# Editing an antibody Fv against a TldD/E N-terminal domain protein

The target is Metalloprotease TldD/E N-terminal domain-containing protein: MRESPVSAARTAIGDHLRSLVYFTANGHDQIYLRSDLERGADVDRSAENERLGFPSMAAYGDSELGDYRFTVRAFSRGYVVRVIAGDRGAFATTDEMPISEFEEVATAIEKVLEEAR

The starting heavy (HC) and light (LC) chains, each numbered sequentially: VH: QVQLQQSGPRLVRPSQTLSLTCAISGDSDDDDIQFWSWIRQSPSRGLEWLGRTYYDDEWKNDYAVSVKSRITVNPDTSRNQFTLQLNSVTPEDTALYYCAREKPIGEYEVGKVFAYWGQGTLVTVSS VL: QSALTQPASVSGSPGQSITISCTGTSSDGRLLNFVNWYQQHPDKAPKVLLYETNQRPSGVSSRFSGSKSGNTASLTISGLQAEDQADYHCSSKPDIHTWVFGGGTKLTVL

Co-folded model of the target and the binder:
């Protein structure tokens, strides 16, 4: 059985995953919320802030560090992990978790943005 | 090619329960969580999403606030169908009722739309 | 209360462009969620016209386009044709558990 992109991300990130949001310049959609949580106004404001990544990526064009991969924002009680690919983005919010796992988290989020093939 | 076929009575008396059934047929290759909704349409309110049922480790429901105290949407997996029950109806519940399936759309299959709709059932609530 | 507001009717002549608005409510004046659009001909169920605010599904004419500015999404139909005469509905999710629709707009082609 083939997993959906959302289901694959839930499996890869596990119980630390709080919420998953898909966005473009034109809007956003919360596509996962852990069952013990309620949607709050923070989702809308977080999506607005993460949308600023589109112009930010243009500013880093031709960086000596190579291509953009992902962004992590650390908070006292958790993290935001954001990926932008072209004109699409997604971010996860997580509980506290090991920093060493963020490449795996970003990879799971990329599946949400994966083109059909 | 999912097809949705509705059935149920077209006349319901005030204070009774409106019950409709939506039978699901055809192939589905989607391995996403499937959302099965009821939507109604009236001249005064236009389209109005009522609620849905879906399976995510267990069967769950989401209901519109306006009907939450009166609505139940239940799956019937043995018959491949789902039902609407709306209790304590009034003439304000007179409408064309649709069942519909939320489905990913587009090249990236992330956005959700109501891609499949039943044929509609006009339900009149009157004495 | 979280309804989307659409004009009740709009009209246009063949070949013209028309725009149908869909305005949500927001305390900060911004429409942050994706908006979908549906076309509905008489006696038929709605059909997806646009998703994610401005994306066209396969088979939908490029005469249909979408945009959003502030708390208002817009559907624009260019090169109006007789078969465009229909009802048009916008829809959005205010949260992960809820869908809402606008009141619908009847388009008359004169």
């Amino acid at each position: 059985m083939r997993e959906s992109p959302v289901s694959a991300a839930r499996t890869a990130i596990g119980d630390h995953l709080r919420s998953l949001v898909y966005f473009t310049a034109n809007g956003h959609d919360q596509i996962y919320l852990r069952s013990d949580l309620e949607r709050g106004a923070d989702v809308d404001r977080s999506a607005e802030n993460e949308r600023l990544g589109f112009p930010s990526m243009a500013a880093y064009g031709d960086s000596e560090l190579g291509d953009y991969r992902f962004t992590v924002r650390a908070f006292s009680r958790g993290y935001v992990v954001r990926v932008i690919a072209g004109d699409r983005g997604a971010f996860a919010t997580t509980d506290e978790m090991p920093i060493s796992e963020f490449e795996e988290v970003a990879t799971a989020i990329e599946k949400v943005l994966e083109e059909a093939r | 090619q999912v097809q949705l076929q509705q059935s149920g009575p077209r006349l319901v008396r005030p204070s009774q329960t409106l019950s409709l059934t939506c039978a699901i047929s055809g192939d589905s290759d989607d391995d996403d969580i499937q959302f099965w909704s009821w939507i109604r349409q009236s001249p005064s309110r236009g389209l109005e999403w009522l609620g849905r049922t879906y399976y995510d480790d267990e069967w769950k429901n989401d209901y519109a606030v306006s009907v939450k105290s009166r609505i139940t949407v239940n799956p019937d997996t043995s018959r491949n169908q789902f039902t609407l029950q709306l209790n304590s109806v009034t003439p304000e519940d007179t409408a064309l009722y649709y069942c519909a399936r939320e489905k990913p759309i587009g090249e990236y299959e992330v956005g959700k739309v109501f891609a499949y709709w039943g044929q509609g059932t006009l339900v009149t609530v009157s004495s | 209360q979280s309804a989307l507001t659409q004009p009740a009717s709009v009209s246009g002549s063949p070949g013209q462009s028309i725009t149908i608005s869909c305005t949500g409510t927001s305390s900060d004046g911004r429409l942050l969620n994706f908006v979908n659009w549906y076309q509905q001909h008489p006696d038929k169920a709605p059909k997806v016209l646009l998703y994610e605010t401005n994306q066209r599904p396969s088979g939908v004419s490029s005469r249909f386009s979408g945009s959003k500015s502030g708390n208002t999404a817009s559907l624009t139909i260019s090169g109006l044709q007789a078969e465009d005469q229909a009802d048009y509905h916008c829809s959005s999710k205010p949260d992960i558990h809820t869908w809402v629709f606008g009141g619908g707009t009847k388009l008359t082609v004169l």

Every structure and every change in binding described here is a computer prediction, and none has been measured.

1. With the starting design as the template, what happens if we make LC Phe34Trp/Asp95Tyr? Predicted affinity falls sharply. LC Phe34, in CDR-L1, lies against target Tyr22 to Thr24 and Asn26 to Asp29, a surface formed by two strands and the turn between them, and its backbone hydrogen-bonds to that of target His28. LC Asp95, in CDR-L3, rests against target Arg39. The variant cannot be placed reliably on the target, so its contacts are unknown. Tryptophan may be too large for the phenylalanine's site, but either edit could be responsible, and neither is kept.

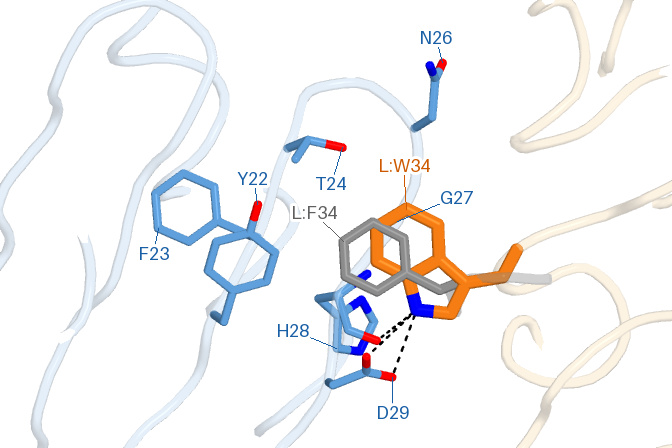
LC Phe34Trp beside target Tyr22 to Thr24 and Asn26 to Asp29, with the old side chain gray, the new one orange and target residues blue. The close-ups each come from a single predicted structure, whose polar contacts are dashed; some don't hold up in repeat predictions, and the text doesn't count them.

2. How does the design fare with HC Asp57Lys and LC Ile96Leu? It ranks far worse than the template. HC Asp57, in CDR-H2, only grazes target Arg10, while LC Ile96, in CDR-L3, lies along the target strand from Gln30 to Leu33. A lysine could be repelled by the arginine, and a leucine could fit the strand differently. With no dependable model of the new complex, this design alone cannot separate those possibilities. The template stands.

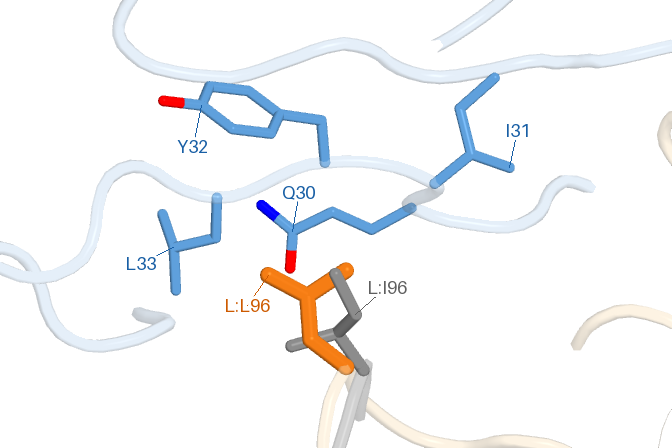
LC Ile96Leu, shown as an overlay, with target Gln30, Ile31, Tyr32 and Leu33.

3. What about LC Ile96Leu on its own? Predicted binding is far weaker, no convincing arrangement of the complex emerges, and isoleucine stays. The two side chains have the same atoms and similar hydrophobicity, but isoleucine branches next to the backbone and leucine one carbon farther out. The likely lesson is that shape matters where the loop meets target Gln30 to Leu33. This edit is enough to account for design 2, which leaves the effect of HC Asp57Lys unknown.

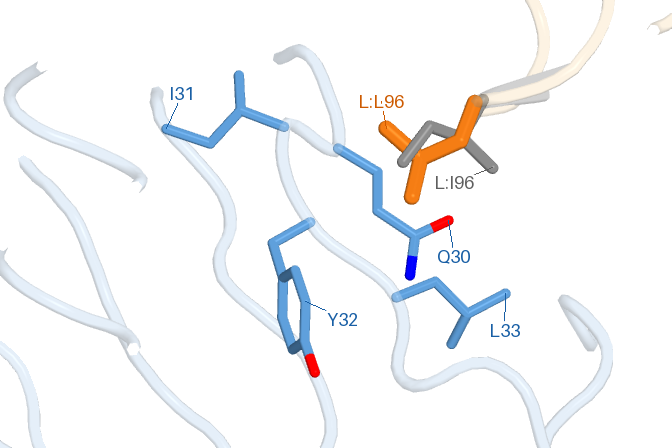
An overlay of LC Ile96Leu against target Gln30 to Leu33.

4. Which way does LC Leu32Ser move things? Computed binding goes up. In CDR-L1, the leucine makes a hydrogen bond from its backbone to target His28 and sets its nonpolar side chain against Asp44 on a target helix. Serine keeps that bond and adds a backbone-to-backbone one with target His28. It also hydrogen-bonds to target Asp44 and touches target Glu48. A small hydroxyl group probably suits this acidic patch better than a hydrocarbon does. Elsewhere, HC Glu107 comes near the like charge of target Glu115. This design becomes the template.

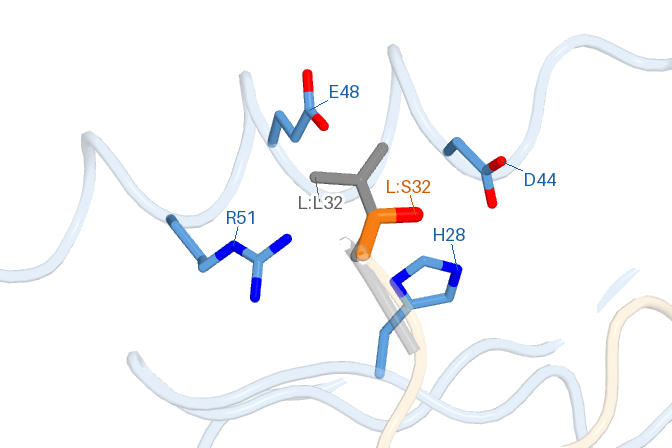
LC Leu32Ser with target His28, Asp44, Glu48 and Arg51.

5. What follows from pairing HC Asp56Ser with LC Ile96Leu? The design underperforms in silico by a wide margin. HC Asp56, in CDR-H2, forms a salt bridge with target Arg10, whereas the uncharged serine finds no lasting partner. LC Leu96 still meets target Ile31, Tyr32 and Leu33 but loses Gln30. Contacts shift in other loops too, with HC Tyr108 slipping off target Glu115. Losing the salt bridge may hurt, but the leucine was already damaging alone, so we cannot assign the serine a cost. Both edits are dropped.

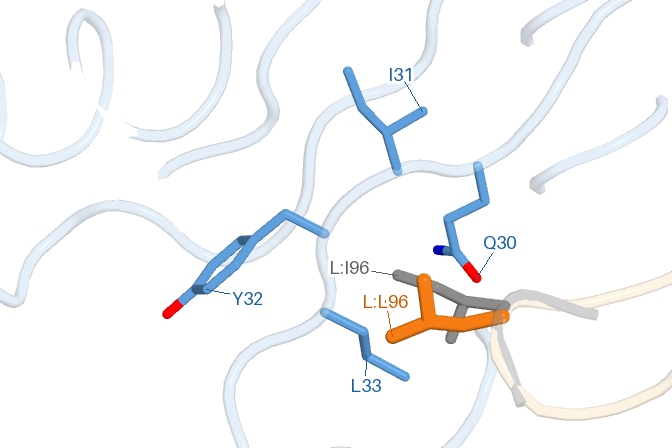
LC Ile96Leu alongside target Gln30, Ile31, Tyr32 and Leu33.

6. What does HC Tyr108Phe do? Predicted affinity is about the same. This CDR-H3 tyrosine leans on target Arg88, Leu113, Glu114 and Glu115, and hydrogen-bonds to the last of these. Phenylalanine, which lacks the hydroxyl, gives up that bond and the contact with target Leu113 while holding on to the rest. The ring therefore seems to supply most of whatever this position contributes. The template is unchanged.

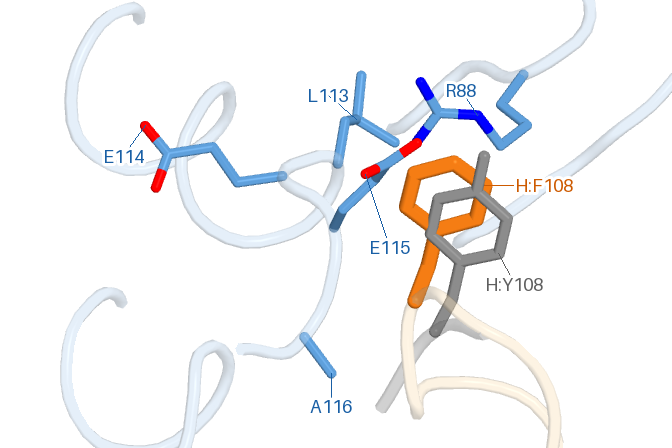
HC Tyr108Phe with target Arg88 and Leu113 to Ala116.

7. And if HC Tyr108Phe/Val110Leu comes together with LC Asn33Gly? The design ranks better. In CDR-H3, HC Val110 touches only target Tyr22, while the longer leucine also reaches the nonpolar target residues Ile31 and Val112. The ring at HC 108 now sits by target Glu115 and Ala116. In CDR-L1, glycine gives up the asparagine's hydrogen bond to target His28 and merely skims the surface, and LC Ser32 loses its backbone-to-backbone bond. Fuller hydrophobic contact by the leucine is a plausible explanation, since HC Tyr108Phe alone made little difference, but glycine's backbone freedom could also contribute. All three edits enter the template.

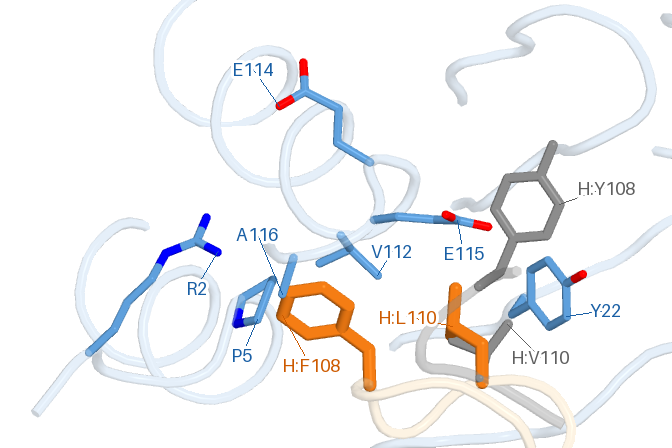
HC Tyr108Phe/Val110Leu, shown as an overlay, with target Arg2, Pro5, Tyr22, Val112 and Glu114 to Ala116.

8. Where does LC Gly33Thr/Phe34Lys/Pro94Trp leave us? Computed binding goes down steeply. Threonine adds a branched side chain where glycine had none, and lysine puts a flexible, charged chain in place of the ring that spans the target strands. In CDR-L3, bulky tryptophan replaces a proline whose backbone hydrogen-bonds to target Arg39. Any of these could disturb the fit, and the modelled complex is too uncertain to show which does. None is carried forward.

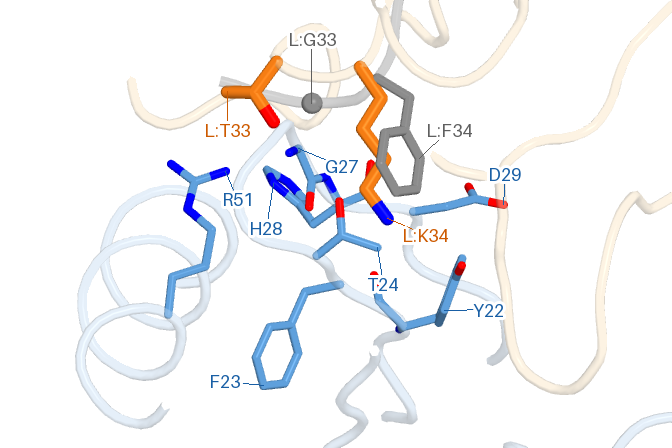
An overlay of LC Gly33Thr/Phe34Lys with target Tyr22 to Thr24, Gly27 to Asp29 and Arg51.

9. What should we expect from HC Phe108Tyr/Gly111Thr? This design outperforms the template in silico. HC Gly111, in CDR-H3, hardly reaches target Tyr22, but threonine settles against both that ring and target Asp29. The restored tyrosine again covers target Arg88 and Leu113 to Glu115. Next door, HC Glu107 gains a backbone hydrogen bond with target Ala116, although it also presses against the like-charged target Glu115. Threonine may be filling a gap, given that tyrosine and phenylalanine ranked alike in design 6, but it is never tried alone. Both edits join the template.

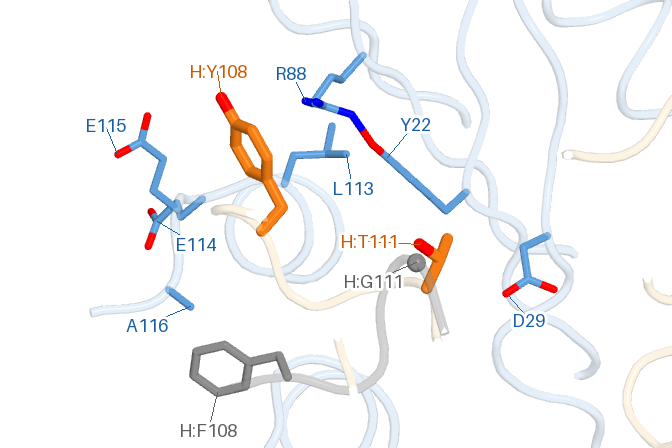
HC Phe108Tyr/Gly111Thr, shown as an overlay, with target Tyr22, Asp29, Arg88 and Leu113 to Ala116.

10. How does the prediction respond to HC Asp30Ala? Computed binding holds about level. The aspartate, in CDR-H1, just brushes Arg2 at the target's N-terminus. Alanine touches target Met1 instead, and HC Glu107 eases away from target Glu115. Trading one peripheral contact for another appears to matter little, and the template keeps its aspartate.

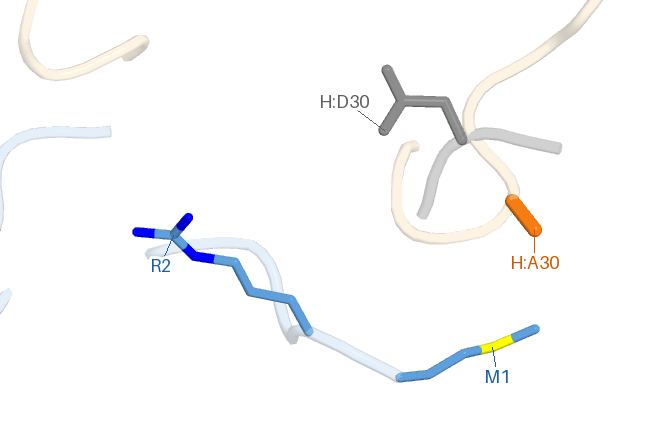
HC Asp30Ala near target Met1 and Arg2.

11. What of a large ring in the same place, HC Asp30Phe? The design ranks about the same as the template. Where aspartate had a glancing contact with target Arg2, phenylalanine forms no consistent one, so its extra surface seems to go unused. HC Glu107 also loses its contacts with target Glu115 and Ala116, which suggests that together they are worth little. The edit is not adopted.

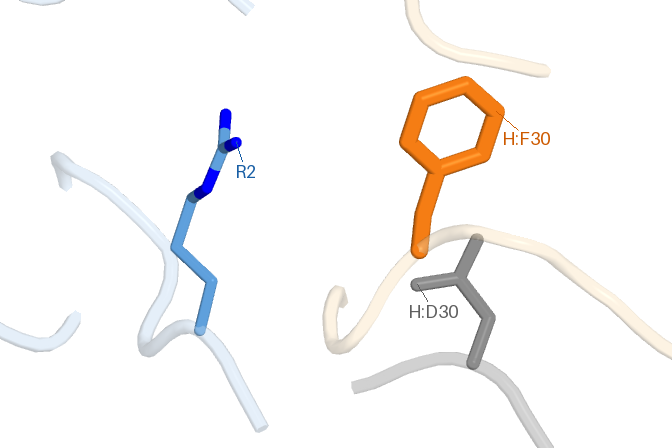
HC Asp30Phe with target Arg2.

12. What comes of HC Tyr108Glu with LC Phe34Ser/Thr53Met? Predicted binding is much weaker. Glutamate brings a negative charge to a site bordered by target Glu114 and Glu115, albeit with target Arg88 nearby. Serine removes the broad ring at LC 34. In CDR-L2, methionine lacks the hydroxyl with which LC Thr53 hydrogen-bonds to the backbone of target Asn26. Each is a reasonable suspect, but the variant has no trustworthy placement to inspect. We stay with the template.

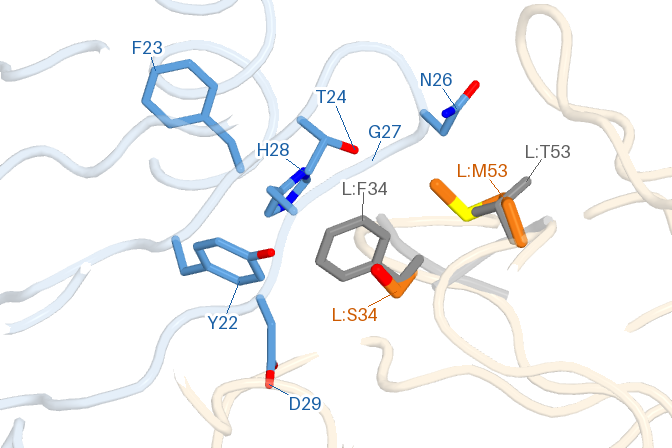
An overlay of LC Phe34Ser/Thr53Met with target Tyr22 to Thr24 and Asn26 to Asp29.

13. How does the single edit LC Phe34Glu compare? Predicted affinity falls a long way. Glutamate preserves the backbone bond with target His28 and gains hydrogen bonds to target Thr24 and the backbone of target Gly27. However, it loses the ring's contacts with target Tyr22, Phe23 and Asp29, and HC Thr111 comes away from target Tyr22 and Asp29 as well. The new polar bonds apparently cannot repay the lost packing and the cost of taking a charge partly out of water. Phenylalanine remains.

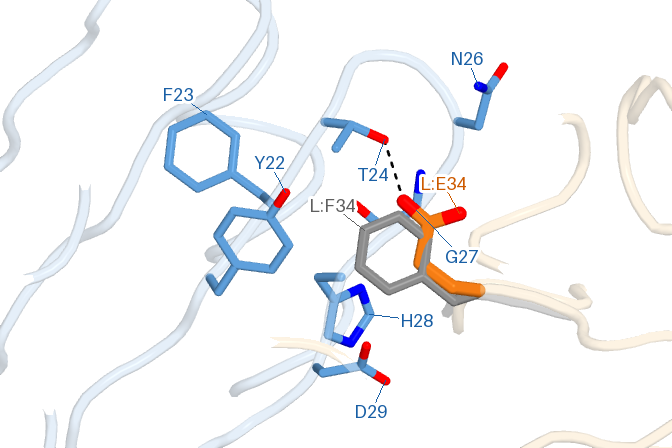
LC Phe34Glu among target Tyr22 to Thr24 and Asn26 to Asp29.

14. What happens with LC Gly33Ser/Phe34Glu/Glu52Ile? The design ranks far worse, and its position on the target is unresolved. In the template, LC Glu52 of CDR-L2 touches and hydrogen-bonds to target Tyr22, a bond that an isoleucine side chain cannot make. Serine at LC 33 replaces a glycine with little direct contact. Since LC Phe34Glu alone causes a large drop, we learn only that its companions do not rescue it. The template is retained.

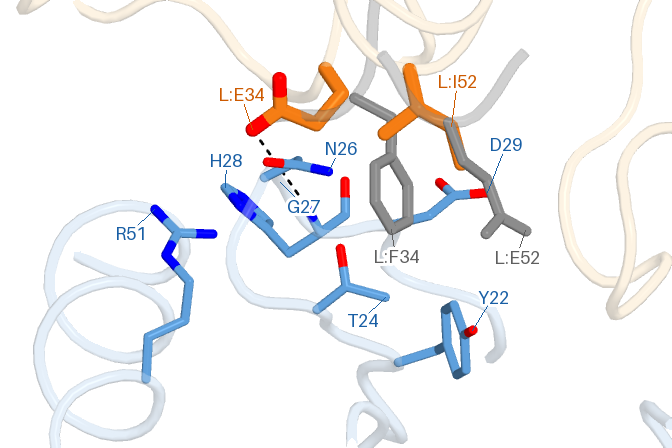
LC Phe34Glu/Glu52Ile with target Tyr22, Thr24, Asn26 to Asp29 and Arg51.

15. What is the effect of removing a side chain with HC Asp30Gly? Predicted binding is essentially unchanged. A faint contact with target Arg2 gives way to an equally faint one with target Met1. Aspartate, alanine, phenylalanine and glycine all rank alike here, as we might expect of a position at the rim of the interface. The edit is left out.

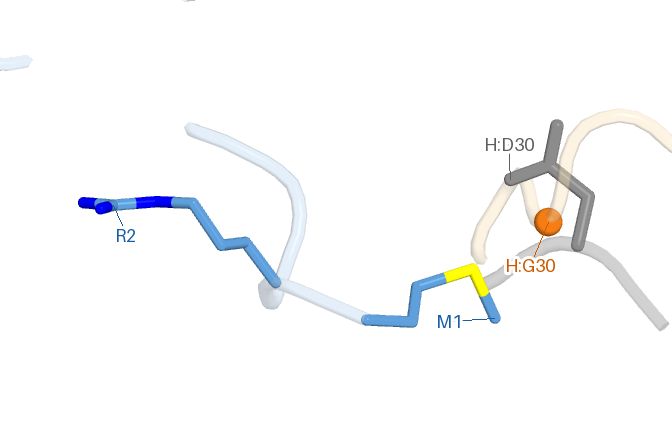
HC Asp30Gly beside target Met1 and Arg2.

The best of the series is design 9, whose predicted binding is far stronger than that of the start. It carries HC Val110Leu/Gly111Thr and LC Leu32Ser/Asn33Gly, with HC 108 back at tyrosine.

Its sequence: VH: QVQLQQSGPRLVRPSQTLSLTCAISGDSDDDDIQFWSWIRQSPSRGLEWLGRTYYDDEWKNDYAVSVKSRITVNPDTSRNQFTLQLNSVTPEDTALYYCAREKPIGEYELTKVFAYWGQGTLVTVSS VL: QSALTQPASVSGSPGQSITISCTGTSSDGRLSGFVNWYQQHPDKAPKVLLYETNQRPSGVSSRFSGSKSGNTASLTISGLQAEDQADYHCSSKPDIHTWVFGGGTKLTVL

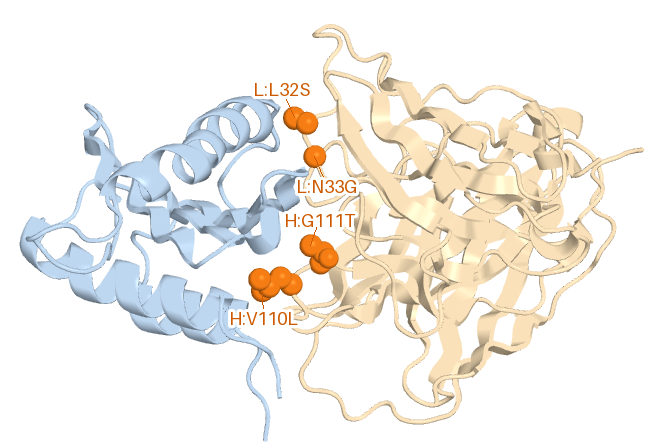
The whole final complex, with the target pale blue, the binder pale orange and the side chains that differ from the start as orange spheres.

So what does this target want from a binder? Above all, the predictions favor well-fitted nonpolar side chains on the target strands between Tyr22 and Leu33: phenylalanine at LC 34 and isoleucine at LC 96. Beside target Asp44 and Glu48, they prefer a small, polar serine at LC 32 to leucine. Around target Tyr22 they favor leucine at HC 110 and threonine at HC 111, accompanied by glycine at LC 33, although these three are supported only in combinations. Either tyrosine or phenylalanine serves at HC 108.

The best model also retains the salt bridge from HC Asp56 to target Arg10, and hydrogen bonds from LC Glu52 and Thr53 to target Tyr22 and Asn26 respectively. These are sensible to preserve, though their separate worth is untested, while HC 30 appears free to vary. The predictions argue against trading the ring of LC Phe34 for a charged group, even one that adds hydrogen bonds, and every design that alters this residue ranks far worse. They also argue against treating leucine as interchangeable with isoleucine at LC 96.